# A minibinder against a TIGR03067 domain-containing protein

The binder covered a stretch of β-strands and adjoining loops on a TIGR03067 domain-containing protein from Alphaproteobacteria. This surface combined small and aromatic side chains with a scattering of aspartates and glutamates. All structures and binding outcomes described here were computational predictions, and none was measured.

Target sequence: MERLGRDAPLPEEMQGRWIDVEDPASELIIQGGEVTCFEQSVAYDYKVVNTDDGALTVSLKIDDQAKEDTFQRSNITELVITPDGDFHAYNVRFASQFERAESQPNGG

Starting design, a helical minibinder of 88 residues: PPMSEYKQKLFTIYIKMLLKKGKNKKLLTGIMKKMVELYREYPEQSIEIIEKNFPEEAKIIIYFIEKLNKVEVEDYLDVLKEFYKLLQ

Predicted starting complex, target first:
Amino acid sequence: MERLGRDAPLPEEMQGRWIDVEDPASELIIQGGEVTCFEQSVAYDYKVVNTDDGALTVSLKIDDQAKEDTFQRSNITELVITPDGDFHAYNVRFASQFERAESQPNGG
Amino acid sequence: PPMSEYKQKLFTIYIKMLLKKGKNKKLLTGIMKKMVELYREYPEQSIEIIEKNFPEEAKIIIYFIEKLNKVEVEDYLDVLKEFYKLLQ
Repeated sequence: MERLGRDAPLPEEMQGRWIDVEDPASELIIQGGEVTCFEQSVAYDYKVVNTDDGALTVSLKIDDQAKEDTFQRSNITELVITPDGDFHAYNVRFASQFERAESQPNGG
Repeated sequence: PPMSEYKQKLFTIYIKMLLKKGKNKKLLTGIMKKMVELYREYPEQSIEIIEKNFPEEAKIIIYFIEKLNKVEVEDYLDVLKEFYKLLQ
């Protein structure tokens, strides 16, 4: 388990452009420490990177506990790559599976 | 043996994805397969997780997963259609 600041990159396995398997209009873009979901950057302060039972996990965190509930309901706050290679991003209300957009939605 | 924290979270992820009533049949079938595998491995803990995390839907979700456990994968989408009707 490793606590990293906002500017530190997410794991290399998560970097890049991802498309929601159920909604091609829903894009997740990870560039370094920046996480952009549906054209909105997630406003977080630090992240916790962990490996749990073979899964690579990242939790996006904020310092202000008074805002934690709103943060977790309004944003993607958790990211996981399973041992099977599936990429999920979720919060307390929603979960989605993503796949790489390397093939480009409009061709390459 | 106790269900790992990761597997508990993953089980709830699968249920959340199914509750979205998506249209991608290949994805949904895969999600149902993985959810049933976790249920078979941890039947009591899976029920507890459903009741804890989805209290309003719990009875319907438990019925759904128990029915999935008794049929072949080829029938999963039909069971899913019934599940969606019961939620409405």

Each candidate was made from the best design up to that point, called the parent sequence, and was compared with it.

## Helix 1 along the target's strands

The first candidate combined Tyr6Lys, Lys7Arg and Ile13Asn, and its predicted binding deteriorated sharply. In the parent sequence, Tyr6 lay against the target's Asp52, Asp53, Ala55, Val80 and Pro83, Lys7 formed a salt bridge with target Asp53, and Ile13 rested on target His88, Tyr90 and Ala95. The candidate could not be placed reliably on the target. Arginine kept the positive charge, so replacing the ring and the hydrocarbon side chain with polar groups was the likelier cause, though the mutations were not separated.

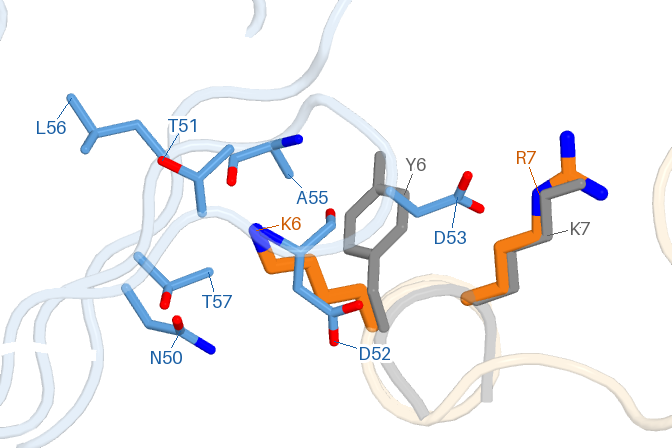
Tyr6Lys and Lys7Arg laid onto the parent's pose near target Asp52, Asp53 and Ala55, with old side chains in gray, new ones in orange and target residues in blue. These views use one predicted model apiece and draw its polar contacts as dashes; the text counts only contacts that most of the models share.

With Lys16Ile, Gly22Ser and Tyr76Phe, the modelled interaction suffered. Isoleucine still touched the target's Phe94 and Ala95, but lacked the amino group through which Lys16 had hydrogen-bonded to the backbone of target Asn91. Binder Ser22 and Glu5 gained hydrogen bonds to target Glu22 and Asp52, respectively, while Ser4 lost its bond to target Asp53. Position 76, in helix 5, made no lasting contact. The decline could not be assigned to any one mutation.

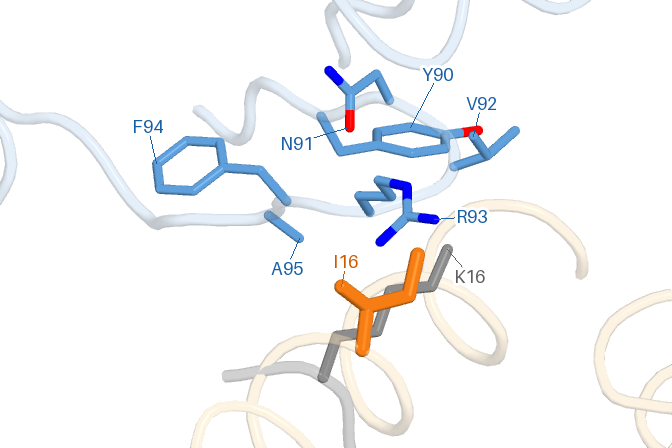
Lys16Ile beside target Asn91, Phe94 and Ala95.

With Met17Gly alone, the binder was predicted to grip the target far worse. Met17 had stretched from helix 1 across the target's Ala95, Ser96 and Gln97, and no dependable binding geometry emerged without it. Glycine has no side chain to cover that surface and also tends to destabilize helices, so both effects may have contributed.

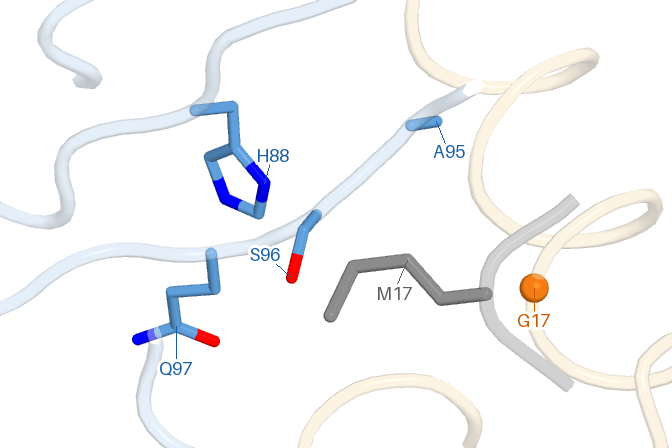
Met17Gly opposite target Ala95, Ser96 and Gln97.

## Helices 1 and 2 and the target's loops

Predicted affinity after Leu27Tyr was reduced. Like the leucine, this helix 2 tyrosine touched the target's Val21, Glu22 and Gln97, and it added a hydrogen bond to Gln97. Binder Met17, however, lost contact with target Ser96. The larger ring may have disturbed neighboring packing by more than the hydrogen bond repaid.

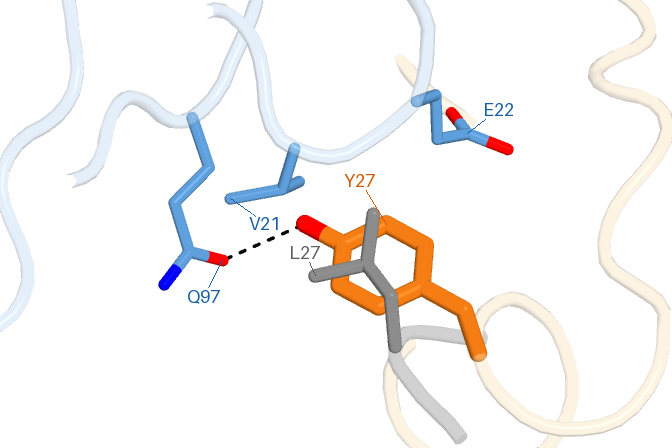
Leu27Tyr next to target Val21, Glu22 and Gln97.

For the candidate carrying Glu5Ile, Lys16Leu and Gly30Lys, computed binding improved. Ile5 only grazed the target's Asp52, but it removed a negative charge that had sat beside that aspartate. Leu16 gave up the hydrogen bond to target Asn91 and lay against Arg93 as well as Phe94 and Ala95. On helix 2, the new Lys30 formed a salt bridge with target Asp86, and Lys34 gained one with target Asp84. Better charge matching and broader packing were both plausible reasons, and all three mutations passed into the parent sequence together.

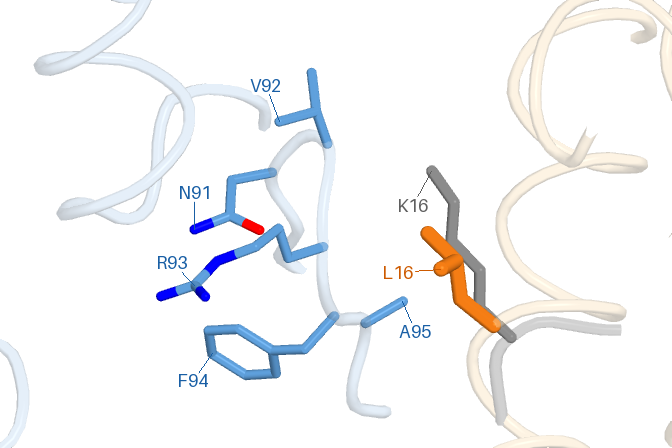
Lys16Leu beside target Arg93, Phe94 and Ala95.

The predicted interaction suffered under Tyr6Gln, Tyr14Ile and Glu51Lys. Gln6 kept the backbone hydrogen bond to target Asp52 and still touched Asp52 and Ala55, but no longer reached Asp53, Val80 or Pro83. Ile14 lost a glancing contact with target His88, and binder position 51 stayed off the interface. Leu10 also parted from target Thr82, and Lys34 from target Asp84. New contacts from binder Ser4 and Lys23 apparently did not compensate, and the missing ring at position 6 was a reasonable suspect.

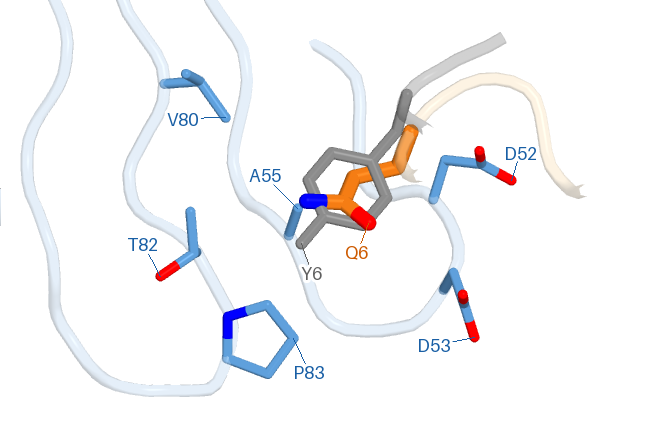
Tyr6Gln among target Asp52, Ala55, Val80 and Pro83.

With Leu16Tyr, the binder was expected to hold the target far less well. Leucine had fitted against the target's Arg93, Phe94 and Ala95, whereas the tyrosine candidate had no well-defined position on the target. A rigid ring with a polar tip was probably too bulky for this site.

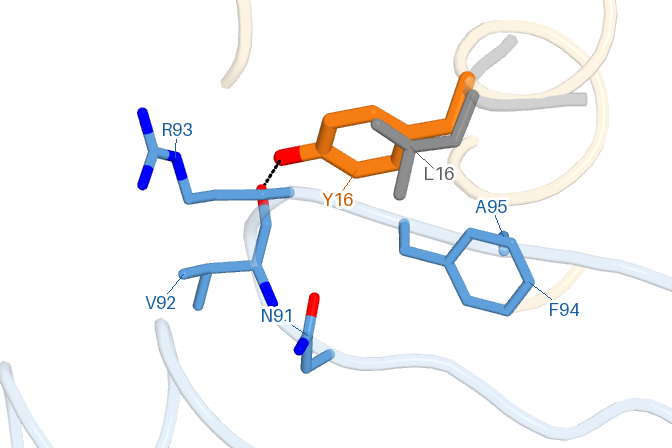
Leu16Tyr near target Arg93, Phe94 and Ala95.

## Behind the contact face and along its acidic edge

Computed affinity after Ser46Val was greatly improved. Neither residue at this helix 3 position made lasting contact with the target, and the only contact gained was between binder Ser4 and target Asp53. The contacts did not explain so large a change, although a nonpolar valine might have steadied the binder's own fold. Val46 was carried forward.

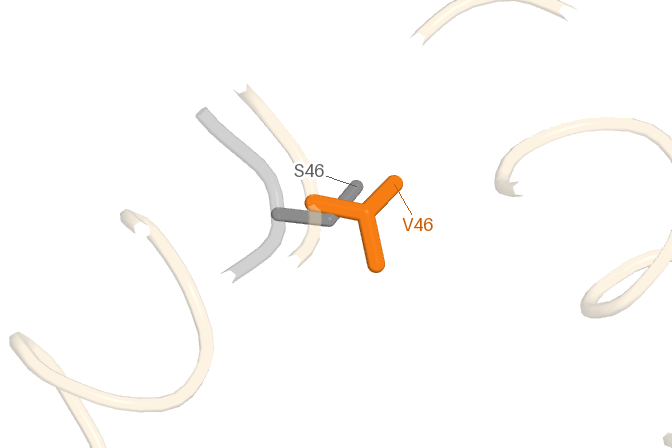
Ser46Val in the binder, with no target residue close enough to be drawn.

For Ile5Lys, Leu16Ile and Lys34Glu together, predicted binding deteriorated severely. Lys5 preserved the backbone hydrogen bond to target Asp52, but Ile16 missed target Arg93, and Glu34 replaced a salt bridge to target Asp84 with a negative charge near Asp86. Binder Tyr6 and Met17 gained some packing, while Leu10 lost its contact with target Thr82. Charge repulsion and a poorer fit of the β-branched isoleucine could each have played a part.

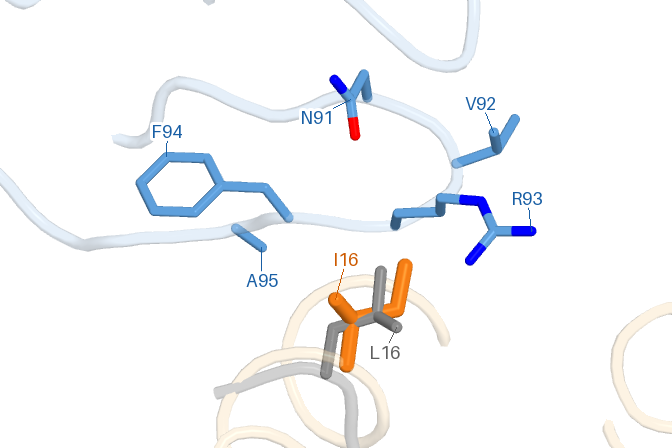
Leu16Ile alongside target Arg93, Phe94 and Ala95.

The modelled interaction of the Ile5Leu, Lys34Glu and Val36Ser candidate suffered. Leu5 retained the backbone bond to target Asp52, position 36 stayed off the interface, and binder Lys9 no longer rested on target Glu78. Glu34 again forfeited the salt bridge and sat near target Asp86. This suggested that an acid was poorly suited to that acidic patch, although Lys34Glu was never tried alone.

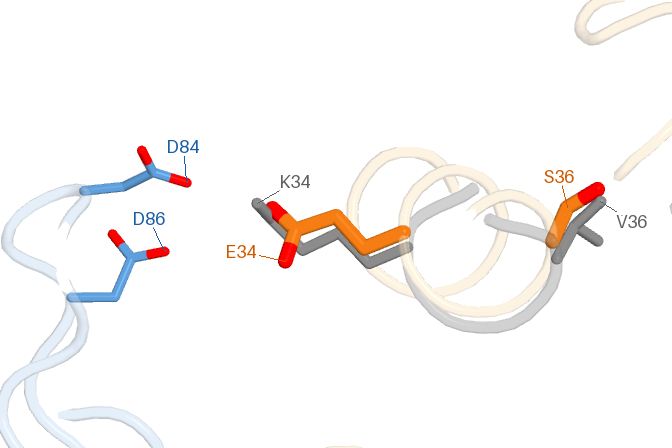
Lys34Glu and Val36Ser, shown with target Asp84 and Asp86.

With Lys34Tyr, the binder's predicted grip weakened. The tyrosine merely brushed target Asp84, where lysine had formed a salt bridge. Binder Tyr6 gained contact with target Val80 and Thr82, but Lys9 and Leu10 lost packing, and Lys20 lost its salt bridge to target Glu22. Since even a neutral replacement fell short, the positive charge at position 34 seemed useful in itself.

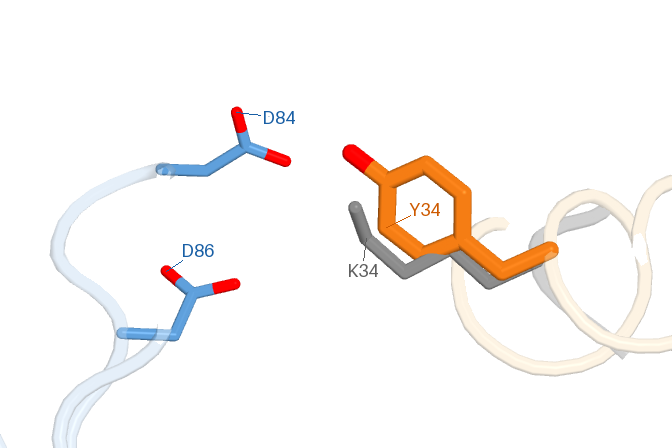
Lys34Tyr near target Asp84 and Asp86.

Modelled affinity after Phe11Leu was reduced. Neither side chain at this helix 1 position engaged the target steadily, and binder Tyr6 and Met17 even gained contacts with target Thr82 and Ser96, respectively. The interface therefore offered no explanation, though the phenylalanine may have helped to support the helix within the binder.

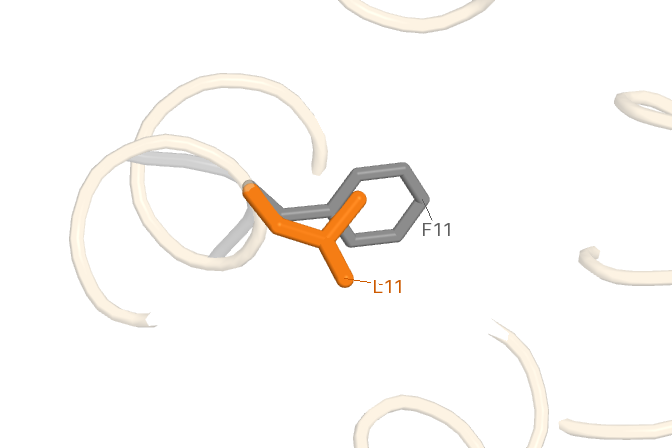
Phe11Leu in the binder, with no target residue near enough to appear.

## The target-facing side of helix 1

For the Tyr6Asn candidate, binding was predicted to deteriorate. Asn6 kept the backbone hydrogen bond to target Asp52 and touched Asp52 and Ala55, but lost the ring's contacts with Asp53 and Pro83. Binder Lys9 also lost its packing against target Glu78, while Met17 and Lys20 gained some farther along the helix. This single mutation supported the inference from Tyr6Gln that a smaller amide could not cover the surface that tyrosine did.

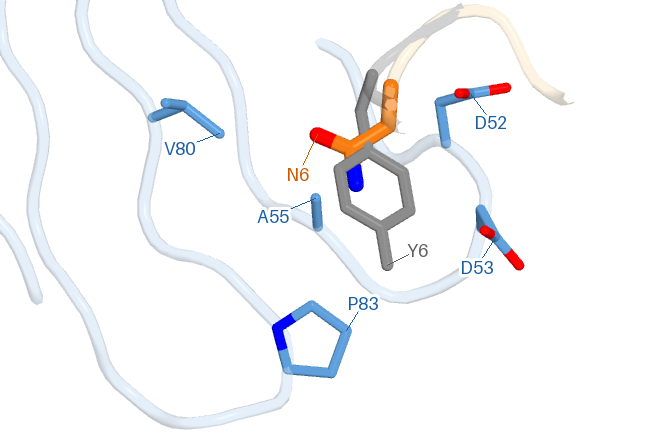
Tyr6Asn among target Asp52, Asp53, Ala55 and Pro83.

Under Ser4Arg, Met17Asn and Gly22His, the computed interaction suffered heavily. Ser4 had hydrogen-bonded to target Asp53, Met17 had covered target Ala95 and Gln97, and Gly22 had skimmed target Glu22. The new complex was too uncertain for its contacts to be read. The outcome agreed with Met17Gly in suggesting a need for a long nonpolar side chain, but the bulkier loop residues at positions 4 and 22 could also have mattered.

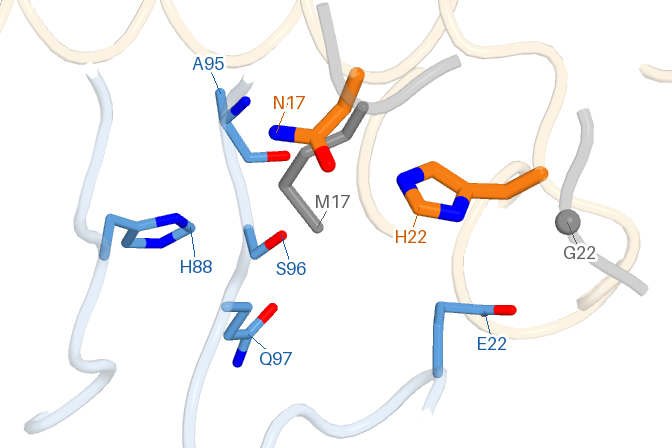
Met17Asn and Gly22His with target Glu22, Ala95, Ser96 and Gln97.

With Tyr6Ser, Leu10Gln and Leu16Val, the binder was predicted to grip far worse. These mutations altered helix 1 where it met the target's Ala55 and Pro83, its Thr82, and its Arg93 to Ala95 segment, respectively. No trustworthy bound arrangement was found. Shortening two side chains and making another polar probably removed too much nonpolar surface at once.

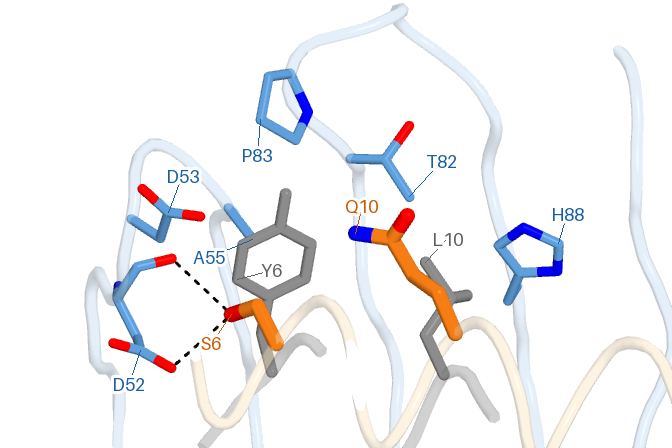
Tyr6Ser and Leu10Gln near target Asp52, Ala55, Thr82 and Pro83.

Predicted affinity after Ile5Tyr was improved. Tyr5 kept the backbone hydrogen bond to target Asp52 and also reached target Glu78, lying against it and hydrogen-bonding to it. Binder Lys9 gave up its packing and salt bridge with Glu78 and settled on target Tyr90, while Tyr6 and Met17 gained contact with target Thr82 and Ser96, respectively. Tyrosine probably suited the site by offering both a flat surface and a hydroxyl for the carboxylate. The mutation joined the parent sequence.

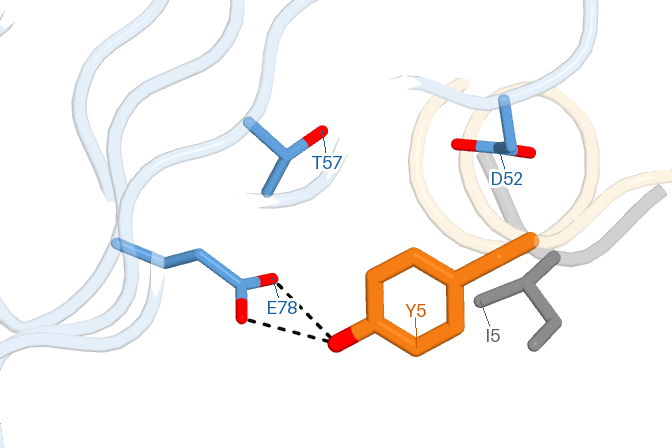
Ile5Tyr beside target Asp52, Thr57 and Glu78.

For the Ile13Tyr candidate, modelled binding deteriorated drastically. Ile13 had nestled among the target's His88, Tyr90 and Ala95, and with tyrosine there the binder could not be positioned with any certainty. A site already lined by rings probably had too little room for another.

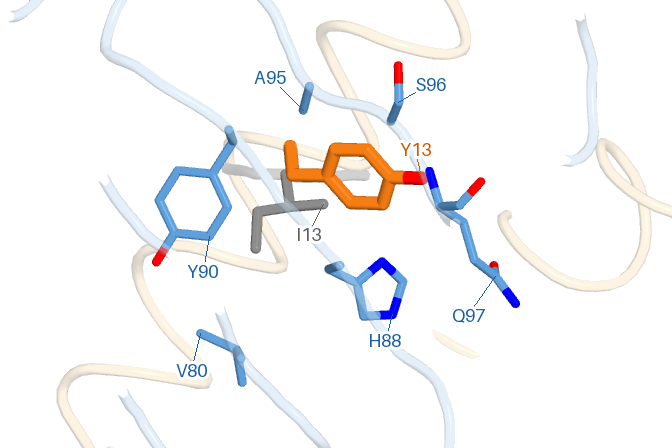
Ile13Tyr facing target His88, Tyr90 and Ala95.

## The interface as a whole

The best design carried Glu5Tyr (by way of isoleucine), Lys16Leu, Gly30Lys and Ser46Val. Its interface was modelled with confidence, and it was predicted to bind far better than the starting design.

Final sequence: PPMSYYKQKLFTIYILMLLKKGKNKKLLTKIMKKMVELYREYPEQVIEIIEKNFPEEAKIIIYFIEKLNKVEVEDYLDVLKEFYKLLQ

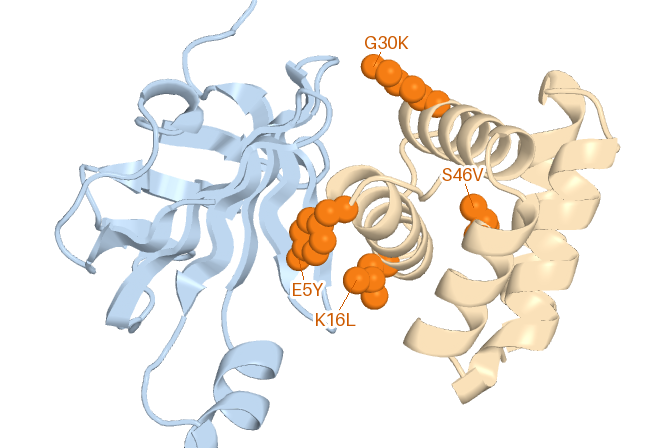
The whole final complex, with the target in pale blue, the binder in pale orange and the side chains that differ from the start as orange spheres.

The predictions favored a binder whose helix 1 laid a closely fitted, largely nonpolar face on the target's strands. That meant an aromatic ring at position 6, a compact hydrophobic residue at 13, leucine at 16 and a long, flexible methionine at 17, with Leu10 covering target Thr82. Around this face they favored partners for the target's acids: Tyr5 for Glu78, Ser4 and Lys7 for Asp53, Lys20 for Glu22, and Lys34 for Asp84 and Asp86. The case for Lys30 was less clear, since it arrived with other mutations and its salt bridge was not among the final contacts. Away from the interface, valine was preferred to serine at 46 and phenylalanine to leucine at 11.

The changes to avoid, according to the same predictions, were tyrosine at binder positions 13, 16 or 27, smaller or more polar replacements at 6 and 17, and loss of the positive charge at 34. An acid at 5, asparagine at 13 and β-branched residues at 16 also looked unfavorable, though that evidence came only from combined mutations.